Scientist: The target is an archaeal DUF4258 domain-containing protein: MKVFPRYKNKEIKATKTSSEELWRYRKDLWDVLNILEKGYPCPRGKRKGNVIEKCWRKGDKVYKAVVAGLEDYYLLTHFGKFTYKKR

The starting nanobody is: EVQLVESGGGVVQPGRSLRLSCAASGFTISNDSMHWVRQAPGKGLEWIGYIYDSGYYRYNPSLKSLVTISRDDSTNTLYLQMNSLRAEDTAIYYCAKQPVVTADTIGSGYKNYWGKGTLVTVSS

Structure prediction before any mutation:
Amino acid sequence: MKVFPRYKNKEIKATKTSSEELWRYRKDLWDVLNILEKGYPCPRGKRKGNVIEKCWRKGDKVYKAVVAGLEDYYLLTHFGKFTYKKR
Amino acid sequence: EVQLVESGGGVVQPGRSLRLSCAASGFTISNDSMHWVRQAPGKGLEWIGYIYDSGYYRYNPSLKSLVTISRDDSTNTLYLQMNSLRAEDTAIYYCAKQPVVTADTIGSGYKNYWGKGTLVTVSS
Repeated sequence: MKVFPRYKNKEIKATKTSSEELWRYRKDLWDVLNILEKGYPCPRGKRKGNVIEKCWRKGDKVYKAVVAGLEDYYLLTHFGKFTYKKR
Repeated sequence: EVQLVESGGGVVQPGRSLRLSCAASGFTISNDSMHWVRQAPGKGLEWIGYIYDSGYYRYNPSLKSLVTISRDDSTNTLYLQMNSLRAEDTAIYYCAKQPVVTADTIGSGYKNYWGKGTLVTVSS
């Protein structure tokens, strides 16, 4: 297992707020890496600048990771979990 | 100033237990992710596990039954308890801090911090 998760050769880092969001769902930055690599672009996700919004469906839950690509790292700014609902 | 100093290494016999310490200064360890990492001779870094701000733990699955990470907030010290040591546990053991990003640190200069390590030799 790598020491710290890296996406496209940059480390993934978090704010205090996004760290607390991860902890709430018993997730960590390795889970974020998995979502960035294997997830899909979130519905209504922004496609501007340096922001990446990826979603990952597991059962009836959708996990969402929002990262900003910075010069030296990706910054997780938001992490969420939602119940998937059909219209 | 952030400093991490590991201690408690040395020569131990196989099957014995050992507790390593990481004394932290310049920050409060309960506020950051704190990790233990080791490097055996001639090998790459191997992640052992971490503790979160809230006291959550996650261990490398291959080491889960052998190790326990804890901390003492009153002494600002991180611990690694290792049991049933084997020759392959011979390594330099490091503690590491993965800081959260703040408005003051979002730009350049932000980095992970590492101790200098403490050597554990498991030898009969």

Colleague: All structures and binding outcomes here are computed predictions, not measurements.

Scientist: I only have budget for variants that improve binding. Does Y52T+N112D in the nanobody qualify?

Colleague: It doesn't; predicted binding falls below the reference, our best design so far, which is currently the start. There, Y52 in CDR2 rests against target W23, while N112 in CDR3 touches target F4 and hydrogen-bonds to target E11. Threonine removes the ring, and aspartate may repel E11, but the variant has no reliable pose to confirm either effect.

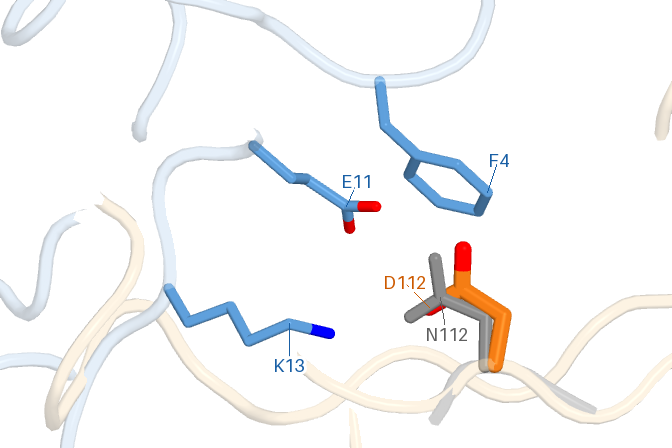
N112D laid onto the reference pose near target F4, E11 and K13, with the old side chain gray, the new orange and the target blue. In every panel, a dashed line is a polar contact in that particular model; the text follows the consensus of the predictions, so the two can differ.

Scientist: Compare H35W+S54W+T105M with the reference: which should bind more tightly?

Colleague: The reference is predicted to. Its CDR1 residue H35 sits against target F4, S54 has no lasting contact, and T105 grazes target Y73. Tryptophan could crowd F4, though with three larger side chains and no dependable pose, the cause stays open.

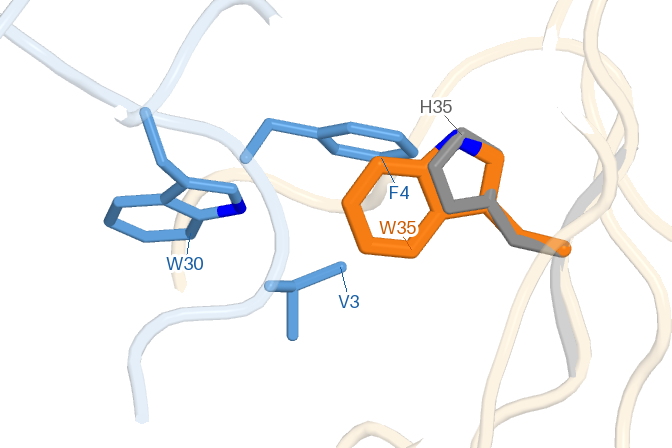
H35W overlaid on the reference pose, with target V3, F4 and W30.

Scientist: In what direction, if any, would Y52S+R58K move binding?

Colleague: Downward, by prediction. R58 in CDR2 forms salt bridges with target D28 and D31. Lysine keeps the charge but lacks arginine's broad hydrogen-bonding head, while serine removes the ring beside target W23. Either might matter; the variant's placement is uncertain.

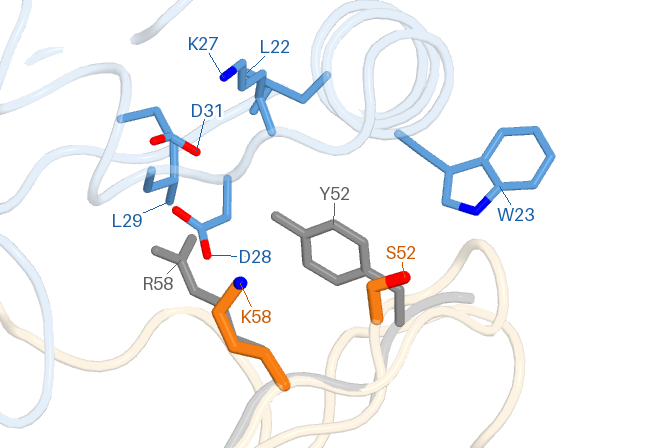
Y52S+R58K on the reference pose, near target W23, D28 and D31.

Scientist: I'm worried H35F+V100M might wreck binding. Should I be?

Colleague: Yes, binding is predicted to worsen. V100 in CDR3 lies against target T15 and K16, where a longer methionine may fit poorly. Phenylalanine adds bulk beside target F4 and drops histidine's polar atoms. No clear pose emerges to separate these possibilities.

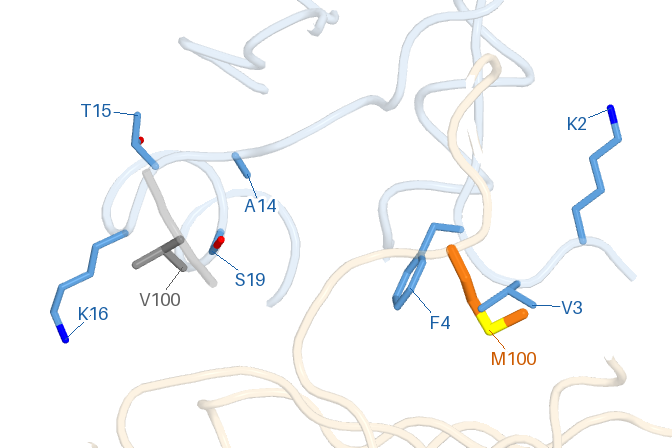
V100M on the reference pose, with target residues including T15 and K16.

Scientist: Does R58K+G107S+Y110F earn a place in my budget?

Colleague: It doesn't; computed binding goes down, and the pose is unresolved. Binder G107 only brushes target Y73, and Y110 leans on target K13 with a ring that phenylalanine retains. Losing the arginine beside target D28 and D31 is again a suspect, though it isn't isolated.

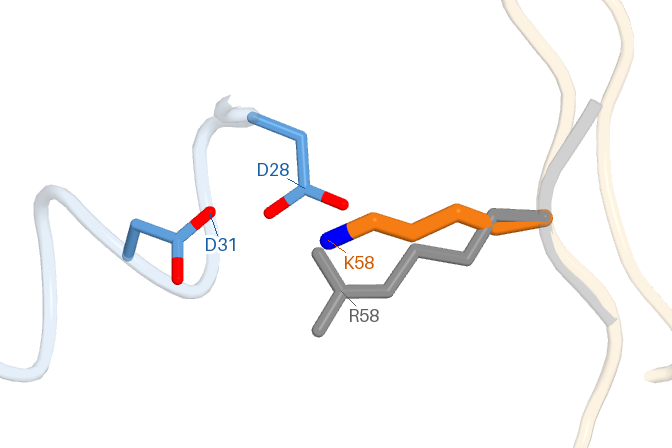
R58K superimposed on the reference pose beside target D28 and D31.

Scientist: Which should bind more tightly, D53A+R58H+V101T or the reference?

Colleague: The reference, according to the predictions. Alanine removes a negative charge near target E20, but mostly neutral histidine is unlikely to keep R58's salt bridges. Binder V101 nestles among target K13, Y73 and L75, its backbone hydrogen-bonded to that of target A14. Polar threonine may suit that niche less, though the variant can't be placed reliably.

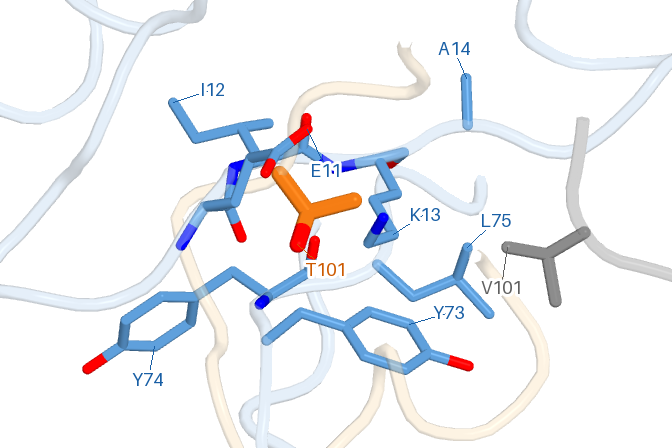
V101T on the reference pose, among target K13, A14, Y73 and L75.

Scientist: Which way would Y50R+V101Y+T105I move binding?

Colleague: Downward in the model, without a settled pose. Y50 in CDR2 contacts target D28, which arginine could in principle pair with, and T105 is peripheral. My inference is that tyrosine is too large for V101's niche, but the three effects are entangled.

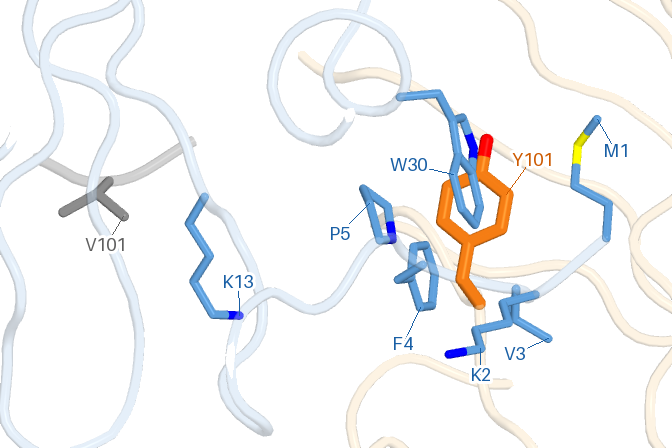
V101Y laid onto the reference pose, with target V3, F4, K13 and W30.

Scientist: Should I worry about V100I+N112D?

Colleague: Yes, binding is expected to weaken. Isoleucine adds just one carbon beside target T15 and K16, whereas aspartate again puts an acid next to target E11. Repulsion fits both N112D variants, although neither yields a trustworthy structure.

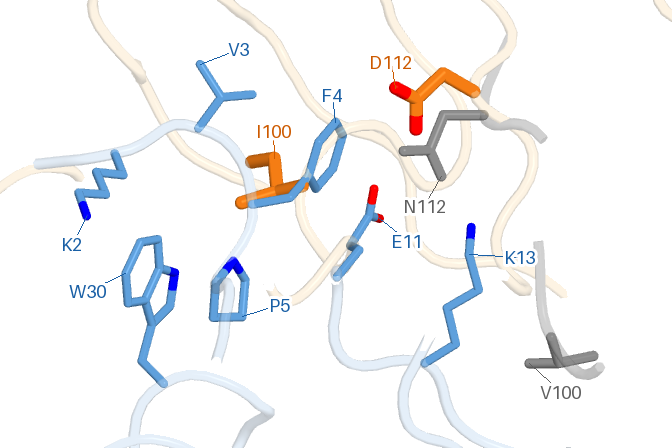
V100I+N112D on the reference pose, with target F4, E11 and K13.

Scientist: Does Y52S+Q98I+K111M qualify as an improvement?

Colleague: It doesn't; predicted binding drops. Q98 in CDR3 lies against target F4, and K111 skims target K13. Both become hydrophobic, while Y52's ring beside target W23 disappears. With the new contacts undetermined, I can't apportion the loss.

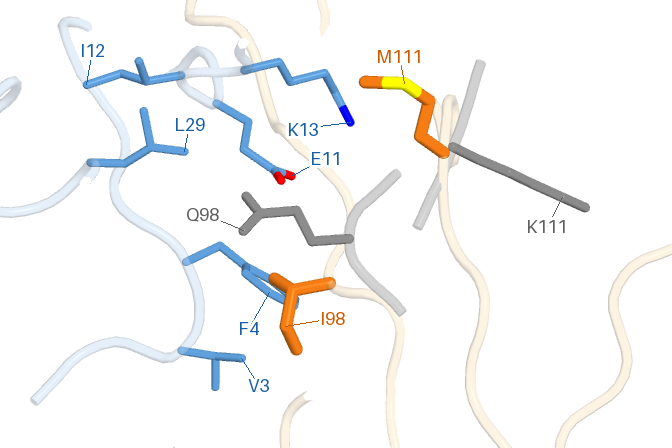
Q98I+K111M overlaid on the reference pose, near target F4, E11 and K13.

Scientist: Compare Y52S+V100P with the reference: which should hold the target more tightly?

Colleague: Neither; their predictions look equivalent, so the reference stays. The variant docks differently, however. Binder S52 grazes target D31 and N34 instead of meeting W23, and P100 loses valine's contacts with target T15 and K16. The tie therefore says little about what the original pose tolerates.

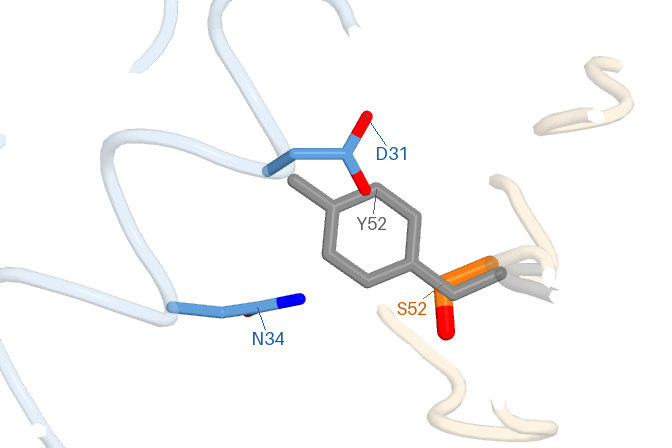
Y52S near target D31 and N34, with the old binder laid onto the new pose.

Scientist: In what direction would D53E+Y110G move binding?

Colleague: Upward, by a large predicted margin, making this the new reference. Where binder Y110 leaned on target K13, G110 hydrogen-bonds to it through the backbone, as G109 now does. V101 also gains packing against target A14. Glycine's flexibility may let CDR3 settle against this target strand. Meanwhile, E53 brushes target K16, whereas D53 sat near the like-charged target E20, so both substitutions could contribute.

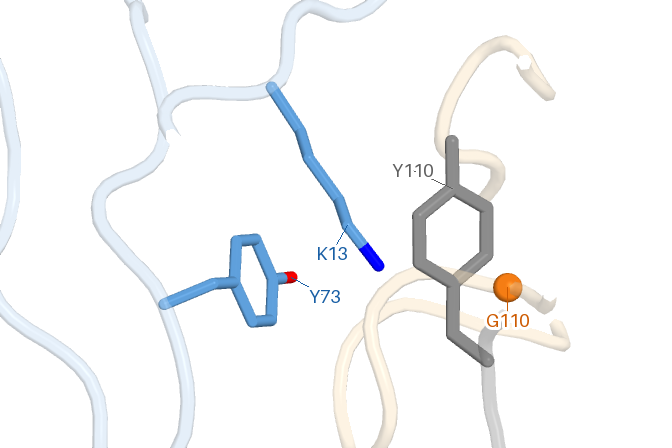
Y110G with target K13 and Y73.

Scientist: I'm worried about adding G55D+G107H to that. Should I be?

Colleague: Yes, binding is predicted to worsen sharply, with no credible pose. Binder G55 has no steady partner and G107 hardly reaches target Y73, so contacts don't explain it. Perhaps the loops need backbone shapes that glycine adopts most easily.

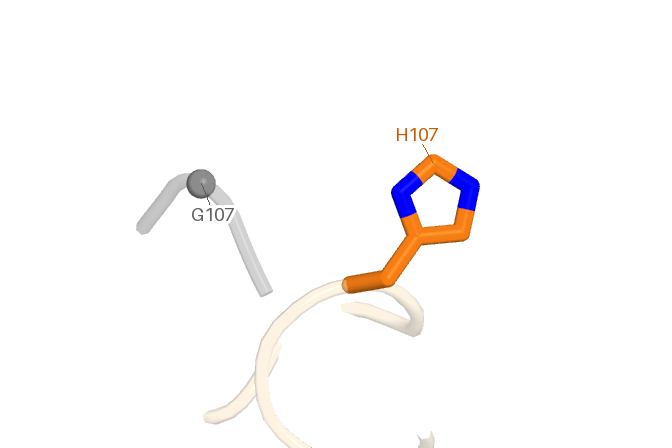
G107H on the reference pose, with no target residue close enough to draw.

Scientist: Is Y52H+I106L worth my budget?

Colleague: No; computed binding falls steeply. Y52 has no stable contact in this reference, but I106 in CDR3 touches target L75 and hydrogen-bonds through its backbone to target Y73. Leucine branches farther from the backbone and might disturb that arrangement. The variant's pose is unclear, and histidine may share the blame.

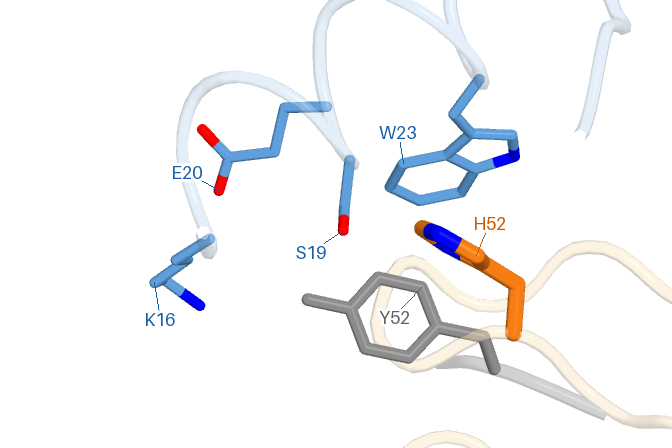
Y52H on the reference pose, near target K16, S19, E20 and W23.

Scientist: Between Y50Q+I106H and the reference, which should bind more tightly?

Colleague: The reference, by a wide predicted margin. Glutamine removes the ring against target D28, and histidine brings a polar ring to the hydrophobic target L75. Poorer packing is plausible at either site, but there is no firm pose to inspect.

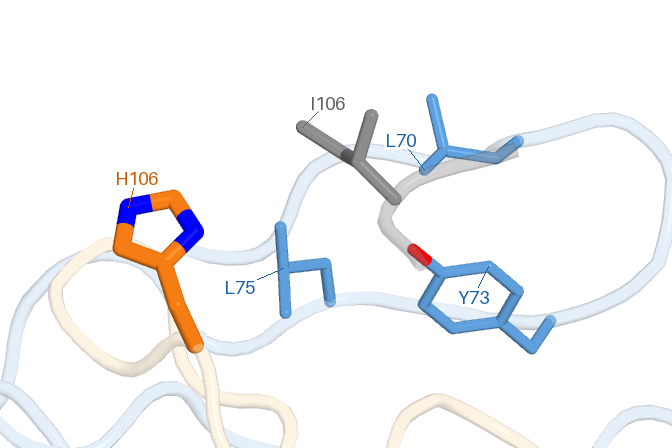
I106H superimposed on the reference pose, with target L70, Y73 and L75.

Scientist: Where would H35V+S54R take binding?

Colleague: Upward in the predictions, and both substitutions carry forward. Binder V35 contacts target V3 as well as F4. Y50 leaves target D28 to lie against target W30, hydrogen-bonding to it and to the backbone of V3. A small hydrophobic residue may suit this target loop, consistent with the losses in variants carrying H35W or H35F. R54 finds no steady partner, though an indirect contribution remains possible.

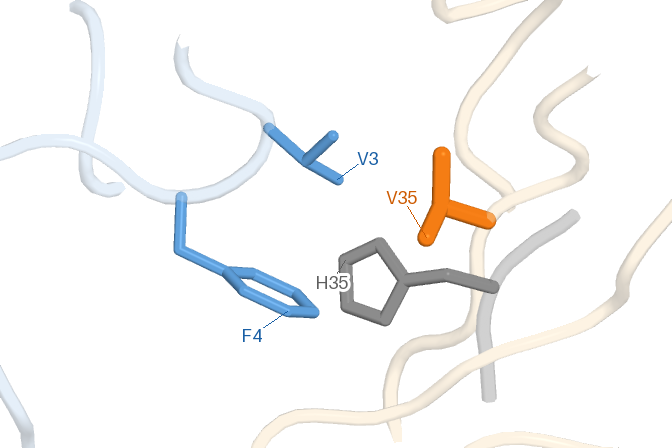
H35V beside target V3 and F4.

Scientist: Should I fear that Y52F+I106T wrecks binding?

Colleague: Yes, a large loss is predicted, and the pose becomes uncertain. In the current reference, Y52 touches and hydrogen-bonds to target D28, and phenylalanine lacks its hydroxyl. Threonine keeps I106's branching but offers target L75 less hydrophobic surface. Isoleucine's particular shape may matter, though every replacement so far accompanies a tyrosine substitution.

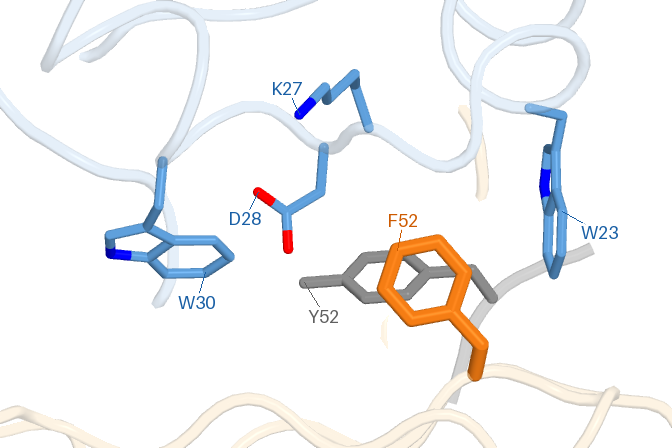
Y52F with target W23, K27, D28 and W30.

Scientist: Does S33Y+E53D qualify for the budget?

Colleague: It doesn't; modelled binding goes down. Unlike serine, Y33 in CDR1 hydrogen-bonds to target S19 and touches target L29. But E53, though near target E20, now has a salt bridge to target K16 and packing against W23, which the shorter aspartate loses. Binder V35 also loses target V3, and Y50 trades its hydrogen bonds to target V3 and W30 for bonding to D28. The gains apparently don't compensate.

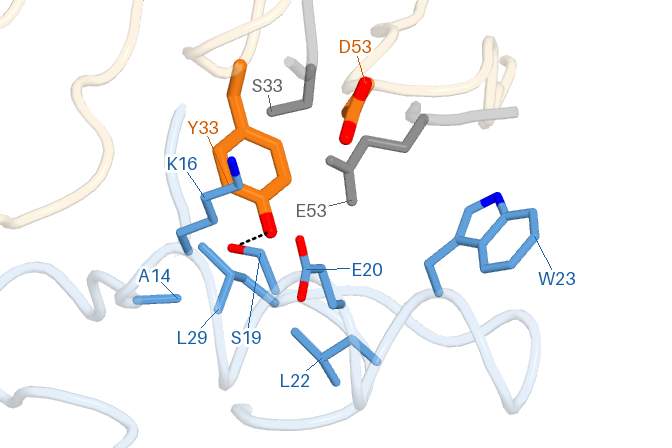
S33Y+E53D with target K16, S19, E20, W23 and L29.

Scientist: Compare E53M+R54M+K97V with the reference: which should bind more tightly?

Colleague: The variant is predicted to, and it becomes the reference. Binder M53 gives up the salt bridge to lie along target S19, E20 and W23, and M54 also reaches W23. Flexible, uncharged side chains plausibly cover this helix without repelling E20. V97, like the lysine before it, only grazes target F4, but binder Y50 and A96 gain contact with F4 while L45 loses target V3. No substitution can take sole credit.

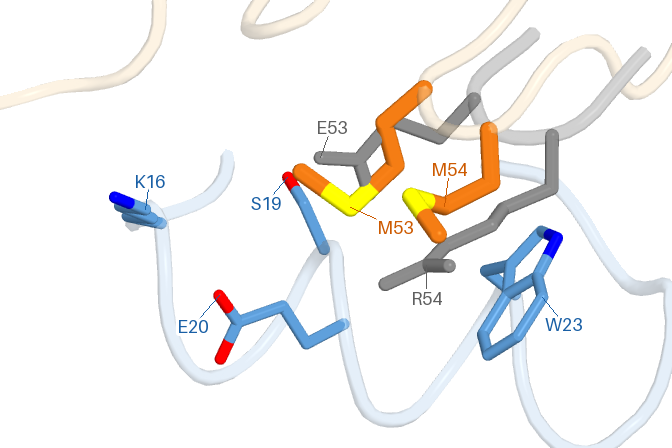
E53M+R54M with target K16, S19, E20 and W23.

Scientist: In what direction, if any, would I106F+G110M move binding?

Colleague: Downward, as computed. Binder F106 reaches target L70 as well as L75, but the backbone hydrogen bond to target Y73 passes to G107. M110 keeps its backbone bond to target K13, while G109 loses its own. The larger side chains may shift CDR3 away from its best fit.

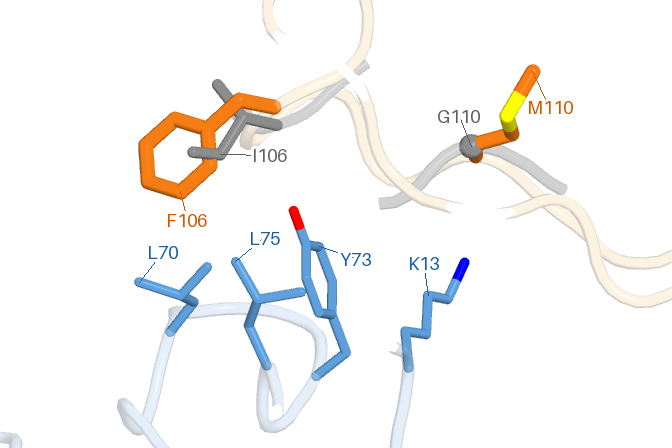
I106F+G110M with target K13, L70, Y73 and L75.

Scientist: Which design ranks best overall?

Colleague: The one carrying H35V+D53M+S54M+K97V+Y110G, which has a confidently modelled interface and far better predicted binding than the start: EVQLVESGGGVVQPGRSLRLSCAASGFTISNDSMVWVRQAPGKGLEWIGYIYMMGYYRYNPSLKSLVTISRDDSTNTLYLQMNSLRAEDTAIYYCAVQPVVTADTIGSGGKNYWGKGTLVTVSS

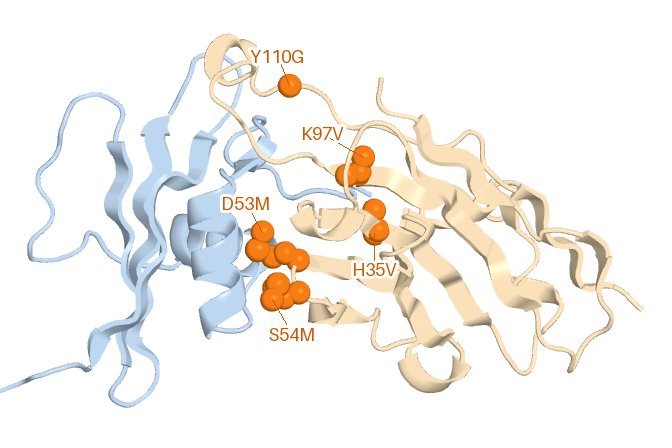
The final complex, with the target pale blue, the binder pale orange and side chains differing from the start as orange spheres.

Scientist: So what does this target want from a binder?

Colleague: The predictions favor close packing around target V3 and F4, supplied by a small hydrophobic V35 together with V37, Y50, A96 and W114. They favor flexible nonpolar side chains at binder positions 53 and 54, joining Y56 against target W23. The target's acids get polar partners: Y52 and R58 for D28, and the neutral amides Q98 and N112 for E11.

In CDR3, they favor compact branched residues, with V100 against target T15 and K16, and V101 and I106 beside target Y73 and L75. Glycines at binder positions 109 and 110 offer their backbones to target K13.

Because the substitutions come in groups, individual preferences remain inferences. Still, the predictions argue against bulky residues at binder positions 35 and 110, aspartate at 53 or 112, and replacing R58, V101, I106 or G107.